Biochemist: The target is a DUF4265 domain-containing protein from Paenibacillus, or possibly one domain of it. Its site consists mostly of strands and loops, with a little helix.

The target sequence is: MPEFMEFQLCFDEAGREIEILDVTRIGENEYRIEETPVFRPDLSLGDIIKVKEERGVYYYVETVRKSDYVKMVRLLSREAAQSPVLASFRKQVLKCGGKWETVFGGVLIIHVPKVAEQSLKAELDKITRAYGI

The starting binder, an antibody Fv, is: VH: QVQLVQSGAEVKKPGSSVKVSCKASGYGLTDYLSHWVRQAPGQGLEWIGVIFTSEDLTAYNQKFKGRATITADKSTSTAYMELSSLRSEDTAVYYCARTLAGESKNIADLAVWGQGTLVTVSS VL: QIQLTQSPSSLSASVGDRVTITCSASSSVNPMYWYQQKPGKAPKAWIYKTSNLESGVPSRFSGSGSGTDYTLTISSLQPEDFATYYCQQDDYPPYTFGGGTKVEIK

Backbone model:
């Protein structure tokens, strides 16, 4: 069984850029990213990466496979975040095989398959425009 | 250990602009969320805005929207806050503040603060 | 947007007293954050996510609450606790602060 875990991912050789991420172990030193990385915009949820482990810290080596997800990020007012139209939109994202997460402070992060990008982006832009975002 | 070092004090005339810088140094992933907060003499803390540096997204307190501009230079780990059309009421200490690295989900846990920049607006 | 009202705005207390500071939100928020500030200094993060003490914060401090009503409590006030305390919400922008509660020696 692939093992879901949390690890400290280091992005530089000096060990200074560390991010704690949820990942799934796919194989020896290969992991699928299970949450949105902050410091590497070229890495995305669903990417499979190769790492080197040293004393509980995992050093990024390379991306083995890019996910098919397209990321969209929006900053939402309370009114937009709690609206029925956004709740319906989130259900659409899941039905399309996408994922969404809300982080503190009204930040909505959406990952959608590329084939759904145009339609879901248009709907999201309509929602954010209606709420003055 | 992350430190935020801000630019020096400024004296400005009404109607002008000020741009305050905030450079991060040390370990940590602090550039994701850079907040700006001010405190007028003898007053409480007032949130100005934030920048999500990885996505170049900003949010502002509506009181400052149209006058405040928050930017960041990721290559130098420096955030900037510019306030235009200054008034005497804008006299305050301006702080930058950030969450600790790898904690994108802890937006308001402002564990690291700059030393503050006094901006005085007088004729 | 969301207003945070702290009560009292100031209080005088003796060393050893139990002190309770409240923060009331104009609409439901979750979680709440608290900061301590001494004169001439930048604020310090004090309590995060309602009830968790930042590193180095003495165990006499506690935080609690939910919805619109949150508290910071000092079980036995010490001389170094005389400061101004601010609450802050990060549920949705603008990420407002309360007006502050100044704790003074009696």
């Amino acid at each position: 069984m692939p093992e879901f875990m949390e690890f400290q991912l280091c992005f530089d050789e000096a060990g200074r850029e560390i991010e704690i991420l949820d990942v799934t172990r796919i194989g020896e030193n290969e992991y699928r990213i299970e949450e949105t990385p902050v410091f590497r915009p070229d890495l995305s949820l669903g990417d499979i990466i190769k790492v080197k482990e040293e004393r509980g810290v995992y050093y990024y080596v390379e991306t083995v496979r890019k996910s098919d997800y397209v990321k969209m990020v929006r900053l939402l007012s309370r009114e937009a975040a709690q609206s029925p139209v956004l709740a319906s939109f989130r259900k659409q994202v899941l039905k399309c095989g996408g994922k969404w997460e809300t982080v503190f402070g009204g930040v909505l992060i959406i990952h959608v398959p590329k084939v759904a990008e145009q339609s879901l982006k248009a709907e999201l832009d309509k929602i954010t425009r209606a709420y003055g975002i | 250990q992350v430190q935020l070092v801000q630019s020096g004090a400024e004296v400005k005339k009404p109607g002008s602009s000020v741009k305050v810088s905030c450079k991060a140094s040390g370990y940590g992933l602090t550039d994701y969320l850079s907040h700006w907060v001010r405190q007028a003499p003898g007053q409480g803390l007032e949130w100005i805005g934030v920048i999500f540096t990885s996505e170049d997204l900003t949010a502002y307190n509506q009181k400052f929207k149209g006058r405040a501009t928050i930017t960041a230079d990721k290559s130098t780990s420096t955030a900037y806050m510019e306030l235009s059309s200054l008034r005497s009421e804008d006299t305050a200490v301006y702080y930058c503040a950030r969450t600790l690295a790898g904690e994108s989900k802890n937006i308001a846990d402002l564990a690291v603060w700059g030393q503050g920049t006094l901006v005085t607006v007088s004729s | 947007q969301i207003q945070l009202t702290q009560s009292p705005s100031s209080l005088s207390a003796s060393v050893g007293d139990r002190v309770t500071i409240t923060c009331s939100a104009s609409s439901s928020v979750n979680p709440m954050y608290w900061y301590q500030q001494k004169p001439g200094k930048a604020p310090k993060a004090w309590i995060y996510k309602t009830s968790n003490l930042e590193s180095g914060v003495p165990s006499r401090f506690s935080g609690s609450g939910s919805g619109t009503d949150y508290t910071l409590t000092i079980s036995s006030l010490q001389p170094e606790d005389f400061a101004t305390y601010y609450c802050q919400q990060d549920d949705y922008p603008p990420y407002t602060f309360g007006g502050g509660t100044k704790v003074e020696i009696k």

How do they meet?

Structural biologist: All structures and binding outcomes here are computed, not measured. Numbering is sequential along each chain, and binder residues carry VH or VL. Initially, VH F52, L57 and A59 cover target V73, L75 and V107, while VL Y92 lies against target S77, R78, A81 and G106. Salt bridges join VH E55 to target K71, VH K105 to target E35, and VL D91 to target R78.

Biochemist: Does VH K105D with VH I107V reduce the binder's hold on the target?

Structural biologist: Yes, the predicted hold is reduced. The lysine pairs with target E35, and the isoleucine rests on target F104 and G105. The variant has no reliable pose, so its contacts are unknown. Aspartate might repel E35 and valine might cover less surface, but the effects cannot be separated. The start remains the running best.

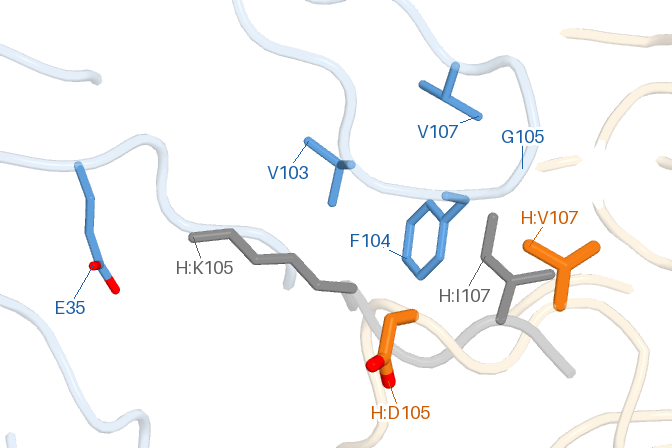
VH K105D and I107V near target E35, F104 and G105, with old side chains gray, new ones orange and target residues blue. Throughout, dashed lines are the polar contacts of just the one model drawn; the discussion ignores those that don't recur across predictions.

Biochemist: How does VH L29I with VL Y92L stack up against the running best?

Structural biologist: Behind it in predicted binding, so neither is kept. VH L29 lies against target E17 and F39, and isoleucine moves its branch nearer the backbone. Leucine at VL 92 removes the ring that meets target R78 and A81. The complex cannot be placed confidently, and either change could be responsible.

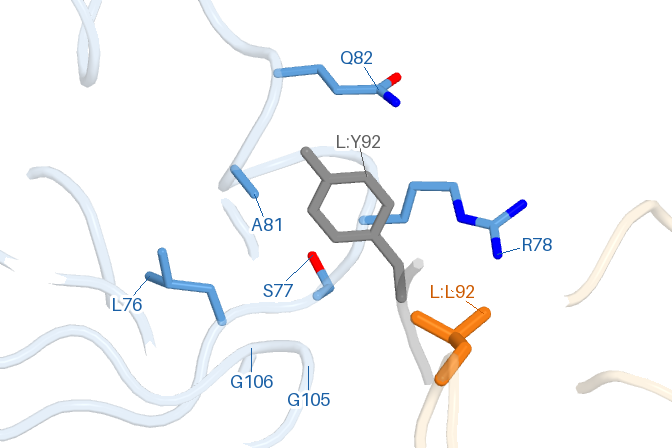
VL Y92L beside target S77, R78, A81 and G106.

Biochemist: Is the variant with VH L57Y and VH I107S a stronger binder?

Structural biologist: No, it is predicted to bind about as well. Tyrosine trades leucine's contact with target V73 for R74 and L75, hydrogen bonding to the L75 backbone. The small serine only grazes target F104, where isoleucine covers F104 and G105. A gain may offset a loss, and the start stays.

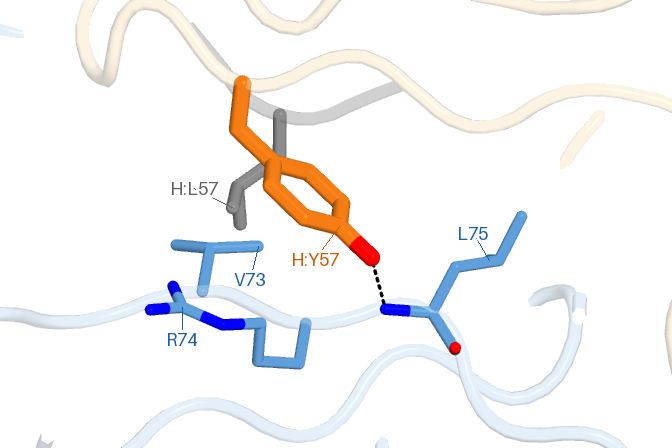
VH L57Y near target V73, R74 and L75, with the old binder laid onto the new pose.

Biochemist: Assume VH G28T, VH E55Y and VL D91S are introduced. Is binding predicted to drop?

Structural biologist: No, it is predicted to rise greatly, making this the running best. VH Y55, in CDR-H2, replaces the salt bridge to target K71 with a hydrogen bond, bonds to the target's V38 backbone, and packs against P41, K71 and V73. VH T28 brushes target E17, where glycine has no steady contact. VL S91 loses the salt bridge to target R78 but keeps the backbone bond to G106. The ring's broader packing is a plausible cause, though all three changes arrive together.

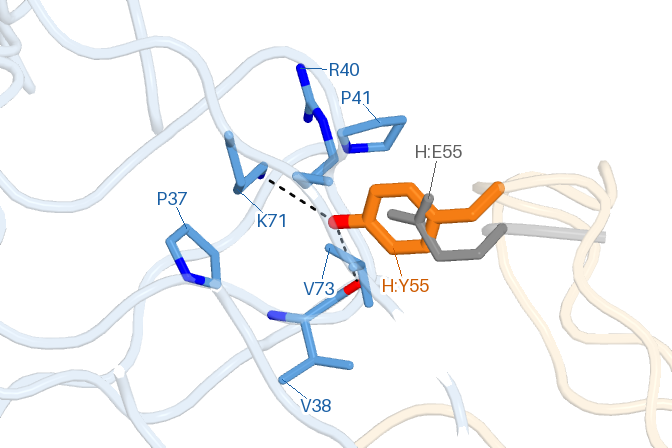
VH E55Y among target V38, P41, K71 and V73.

Biochemist: Does VH T28N with VH K105Y loosen the hold?

Structural biologist: Yes, the modelled hold is looser, so both are dropped. Asparagine swaps a glancing contact with target E17 for one with A14. Tyrosine lies on target F39 and F104 but cannot supply lysine's salt bridge to E35, and several VL contacts with target G105 and G106 disappear. The extra aromatic surface may not repay the lost charge.

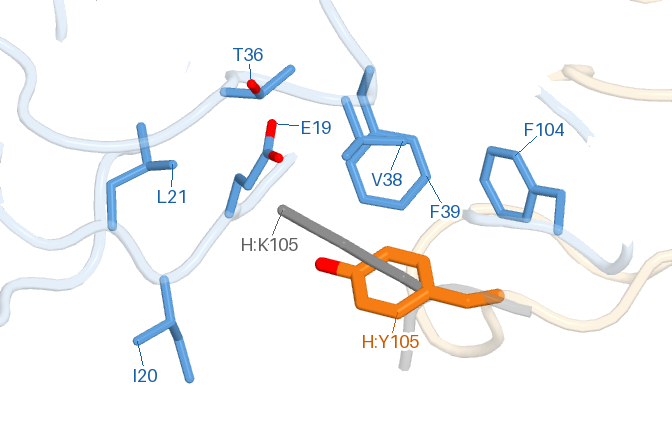
VH K105Y near target V38, F39 and F104.

Biochemist: How does VL P31Y compare with the running best?

Structural biologist: Roughly level in predicted binding. Neither proline nor tyrosine makes steady contact with the target from this CDR-L1 position, which probably explains why the larger ring makes little difference. Proline stays.

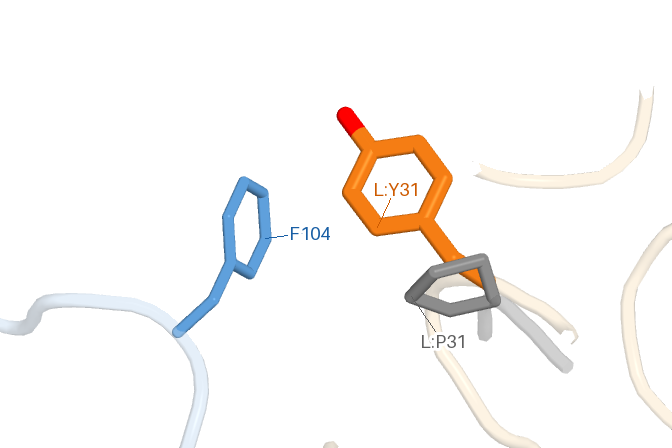
VL P31Y shown with target F104.

Biochemist: Does VL D90A with VL S91D make a stronger binder?

Structural biologist: Yes, it is predicted to be stronger, and both carry forward. VL 90 only skims target G105 as either residue. At VL 91, serine offers a backbone bond to target G106, whereas aspartate packs against R78 and restores that salt bridge. This suggests that negative charge is useful where it reaches the arginine, although the alanine may contribute too.

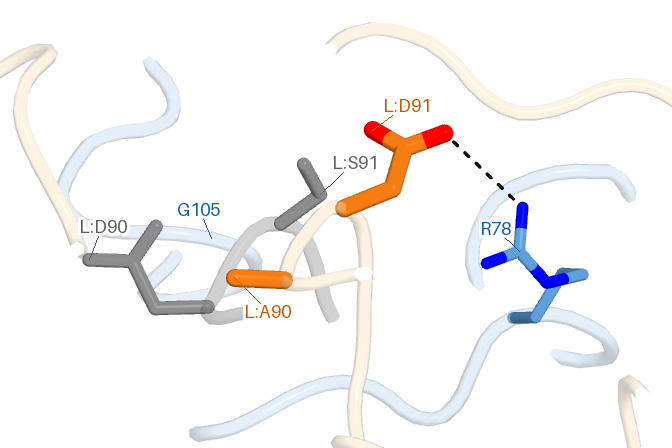
VL S91D and D90A beside target R78 and G105.

Biochemist: Suppose VL Y92H is introduced. Is binding expected to drop?

Structural biologist: Yes, it is expected to drop, so tyrosine stays. Histidine still meets target S77, R78, A81 and G106, and adds L76, so the contacts alone don't explain the loss. Perhaps a smaller, more polar ring fills this spot less well.

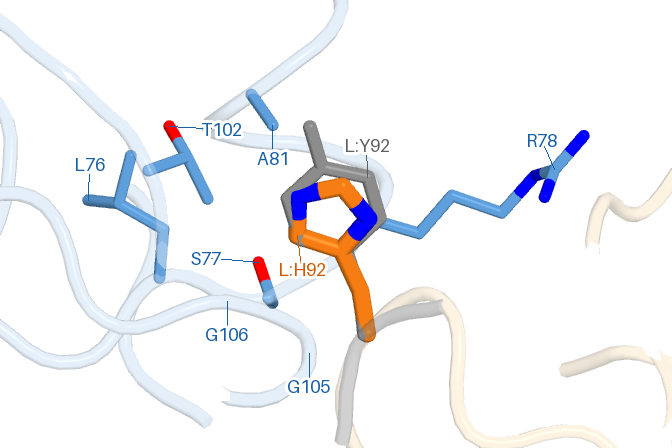
VL Y92H among target L76, S77, R78, A81 and G106.

Biochemist: Does VH T28R reduce the hold?

Structural biologist: No, the predicted hold is about the same. Threonine grazes target E17, and arginine grazes R16 and E17 without forming a salt bridge. The position seems too peripheral for the added charge to pay, and threonine is retained.

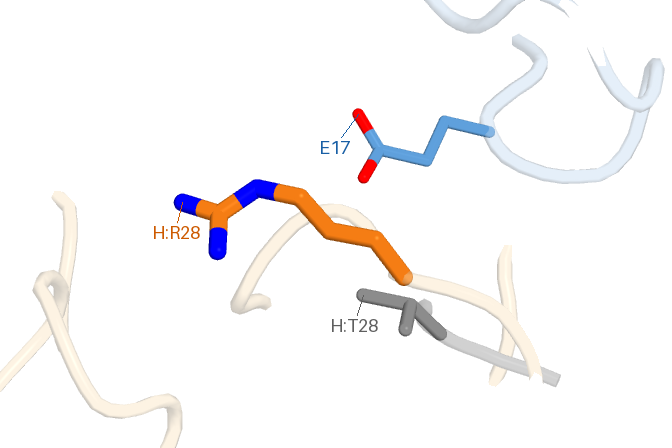
VH T28R near target E17.

Biochemist: How does the variant with VH L29W, VL D91N and VL P93T stack up?

Structural biologist: Far behind the running best in predicted binding, so none is kept. Despite its size, tryptophan only brushes target E17, which leucine packs against. Neutral asparagine loses the salt bridge to target R78. Threonine gains a hydrogen bond to the target's L76 backbone but gives up proline's packing against L75, L76 and I133. Any of these losses could contribute.

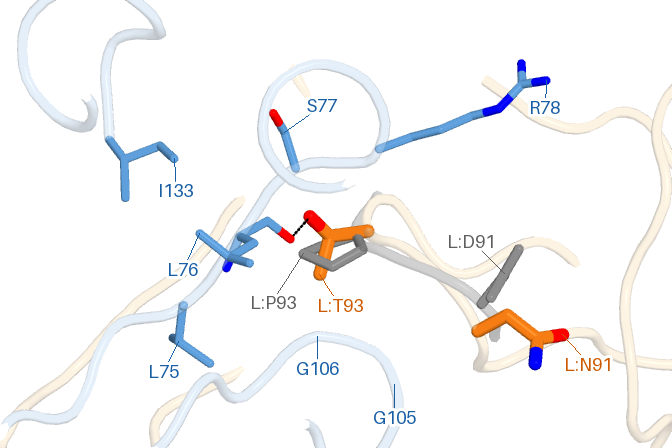
VL P93T and D91N near target L75, L76, R78 and I133.

Biochemist: Is the VH Y32P variant a stronger binder?

Structural biologist: Yes, it is computed to be stronger and becomes the running best. Tyrosine hardly reaches target F39, and proline has no steady contact, so direct contacts don't explain it. Elsewhere, VH T99 now meets target F39, and VH I107 gains a backbone hydrogen bond with target F104. Proline may constrain CDR-H1 in a way that helps neighbouring CDR-H3 settle.

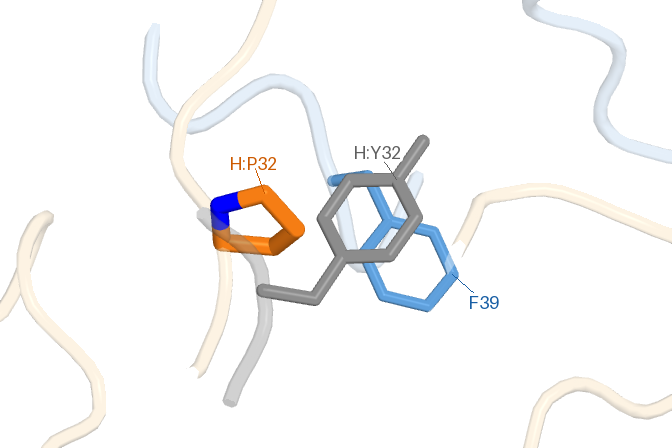
VH Y32P near target F39, with the old binder laid onto the new pose.

Biochemist: Assume VH L29I and VH A101L go in. Is binding predicted to fall?

Structural biologist: No, it is predicted to rise, and both join the running best. At VH 101 in CDR-H3, alanine meets target E17 and F39, while leucine spans E19, V38 and F39. VH F52 also gains packing against target V38 and V107. VH 29 makes only light contact around target E17, before and after. Better coverage of the hydrophobic loop residues is the likelier explanation, but no variant isolates it.

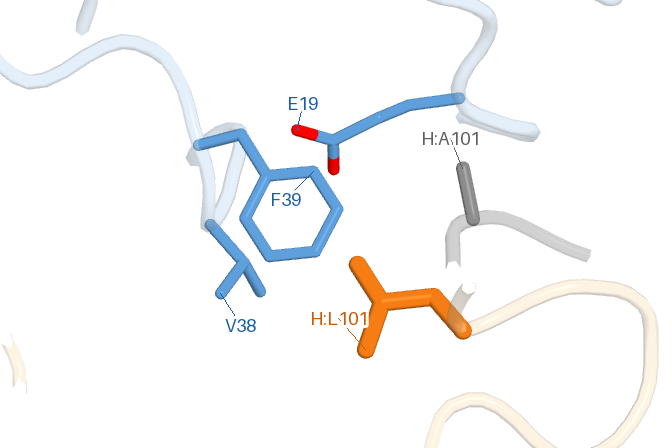
VH A101L near target E19, V38 and F39, with the old binder laid onto the new pose.

Biochemist: Does VH Y55F weaken the hold?

Structural biologist: Yes, the predicted hold weakens, so tyrosine stays. Removing the hydroxyl removes the hydrogen bond to target K71. The ring keeps target V73 but exchanges P41 and K71 for T36 and I109. That suggests the hydroxyl helps position the ring as well as supplying a polar bond.

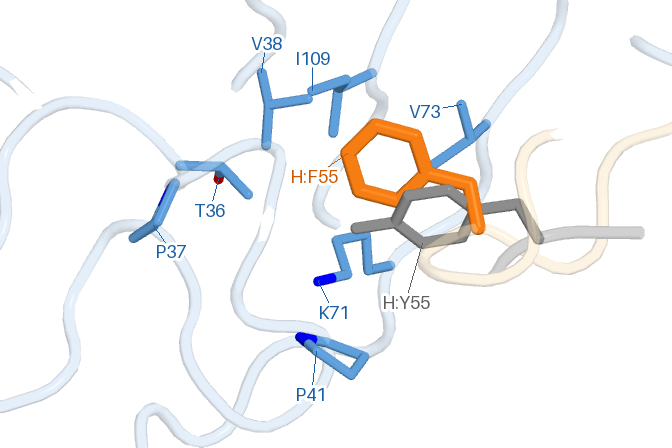
VH Y55F among target T36, P41, K71, V73 and I109.

Biochemist: Where does VH Y55R with VL Y92E stand against the running best?

Structural biologist: Far behind in predicted binding, and it is set aside. It removes the rings lying against target K71 and R78, and no trustworthy pose emerges. Arginine could be repelled by K71, and glutamate probably cannot replace tyrosine's broad packing surface, but their separate costs are unknown.

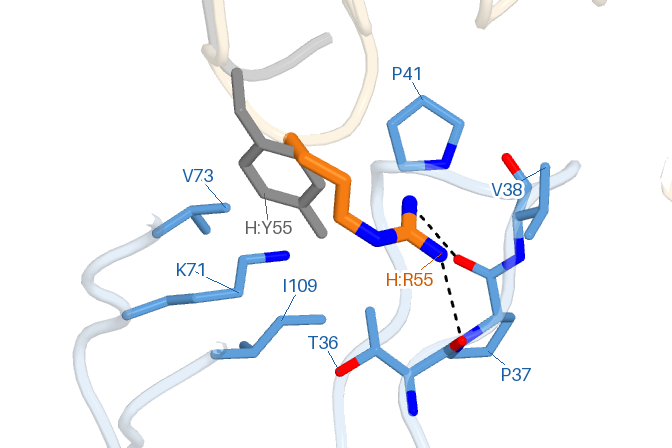
VH Y55R near target P41, K71 and V73.

Biochemist: Is the variant with VH I29V and VH K105M stronger?

Structural biologist: No, it is modelled as a weaker binder, and neither change stays. Valine makes fuller contact with target E17 than isoleucine does, including a backbone hydrogen bond. Methionine rests on target V38, losing lysine's salt bridge to E35 and its packing and backbone bond with I20. VH L101 also loses target E19 and V38. A long side chain without the charge appears insufficient at VH 105.

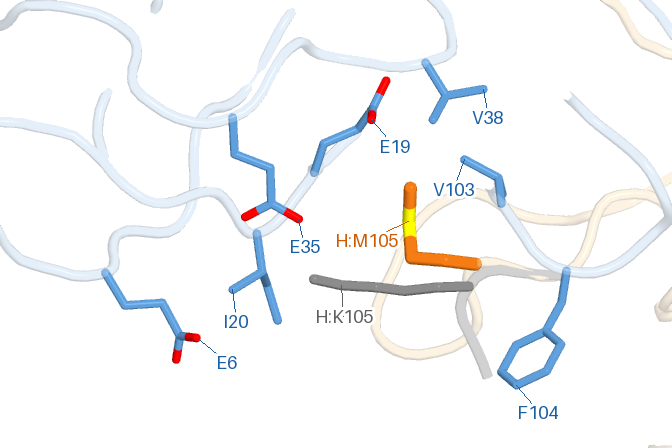
VH K105M near target I20, E35 and V38.

Biochemist: With VH K105H and VL D91I, is binding predicted to drop?

Structural biologist: Yes, it is predicted to drop, leaving the running best unchanged. Histidine meets target V103 instead of I20 and E35. Isoleucine makes backbone bonds with target G105 and G106 but cannot pair with R78. Both salt bridges are gone, and the new contacts apparently fail to compensate.

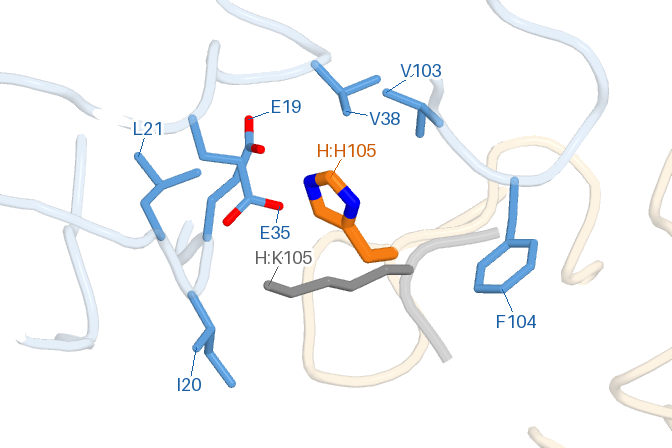
VH K105H near target I20, E35 and V103.

Biochemist: Does VL P93S reduce the hold?

Structural biologist: Yes, the predicted hold is greatly reduced, so proline stays. Its ring sits against target L75, L76 and I133, while serine keeps only L75. Across the interface, VH F52 loses target V38 and V107, and VH T30 loses a hydrogen bond to target E17. Proline probably provides both nonpolar packing and a CDR-L3 shape that seats the whole Fv.

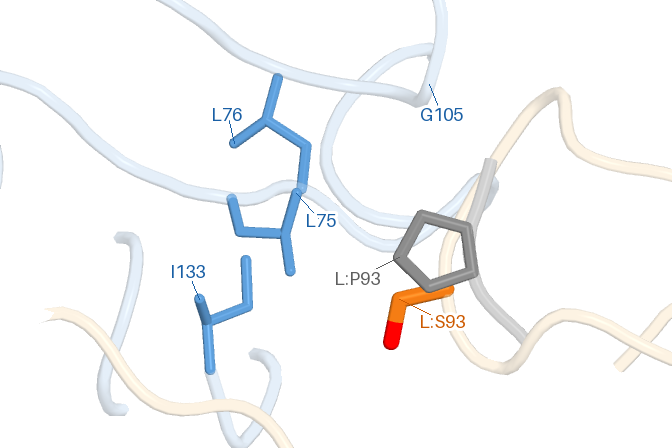
VL P93S beside target L75, L76 and I133.

Biochemist: Which design is best overall?

Structural biologist: The one carrying VH G28T, L29I, Y32P, E55Y and A101L, plus VL D90A, with VL 91 back at its starting aspartate. Its predicted binding is far better than the start's, and its interface is modelled confidently.

Its sequence is: VH: QVQLVQSGAEVKKPGSSVKVSCKASGYTITDPLSHWVRQAPGQGLEWIGVIFTSYDLTAYNQKFKGRATITADKSTSTAYMELSSLRSEDTAVYYCARTLLGESKNIADLAVWGQGTLVTVSS VL: QIQLTQSPSSLSASVGDRVTITCSASSSVNPMYWYQQKPGKAPKAWIYKTSNLESGVPSRFSGSGSGTDYTLTISSLQPEDFATYYCQQADYPPYTFGGGTKVEIK

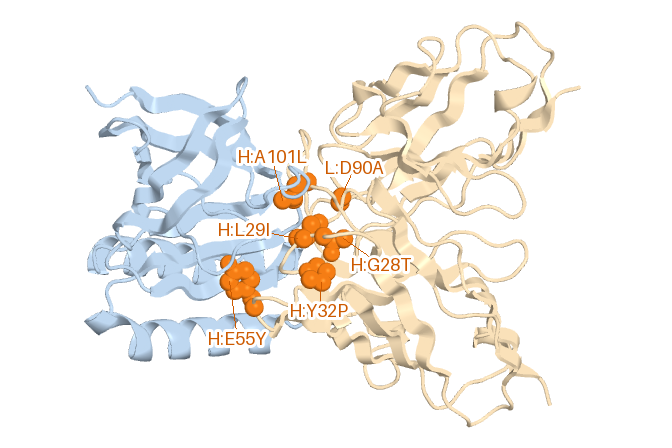
The whole final complex, with the target pale blue, the binder pale orange and side chains that differ from the start as orange spheres.

Biochemist: What does this target want from a binder?

Structural biologist: The predictions favor tyrosine at VH 55, packing against target P41 and V73 while bonding to K71, and tyrosine at VL 92 against target R78 and A81. They favor proline at VL 93, on target L75, L76 and I133, and at VH 32, perhaps for loop shape. Single changes support each of these.

With less certainty, because the changes come in combinations, they favor leucine at VH 101 over target V38 and F39, lysine at VH 105 facing target E35, and aspartate at VL 91 facing target R78.

For predicted binding, avoid removing the VH 55 hydroxyl, shrinking the VL 92 ring, putting a small polar residue at VL 93, or giving up the positive charge at VH 105. Extra bulk at VH 28 or VL 31 brings no clear predicted gain.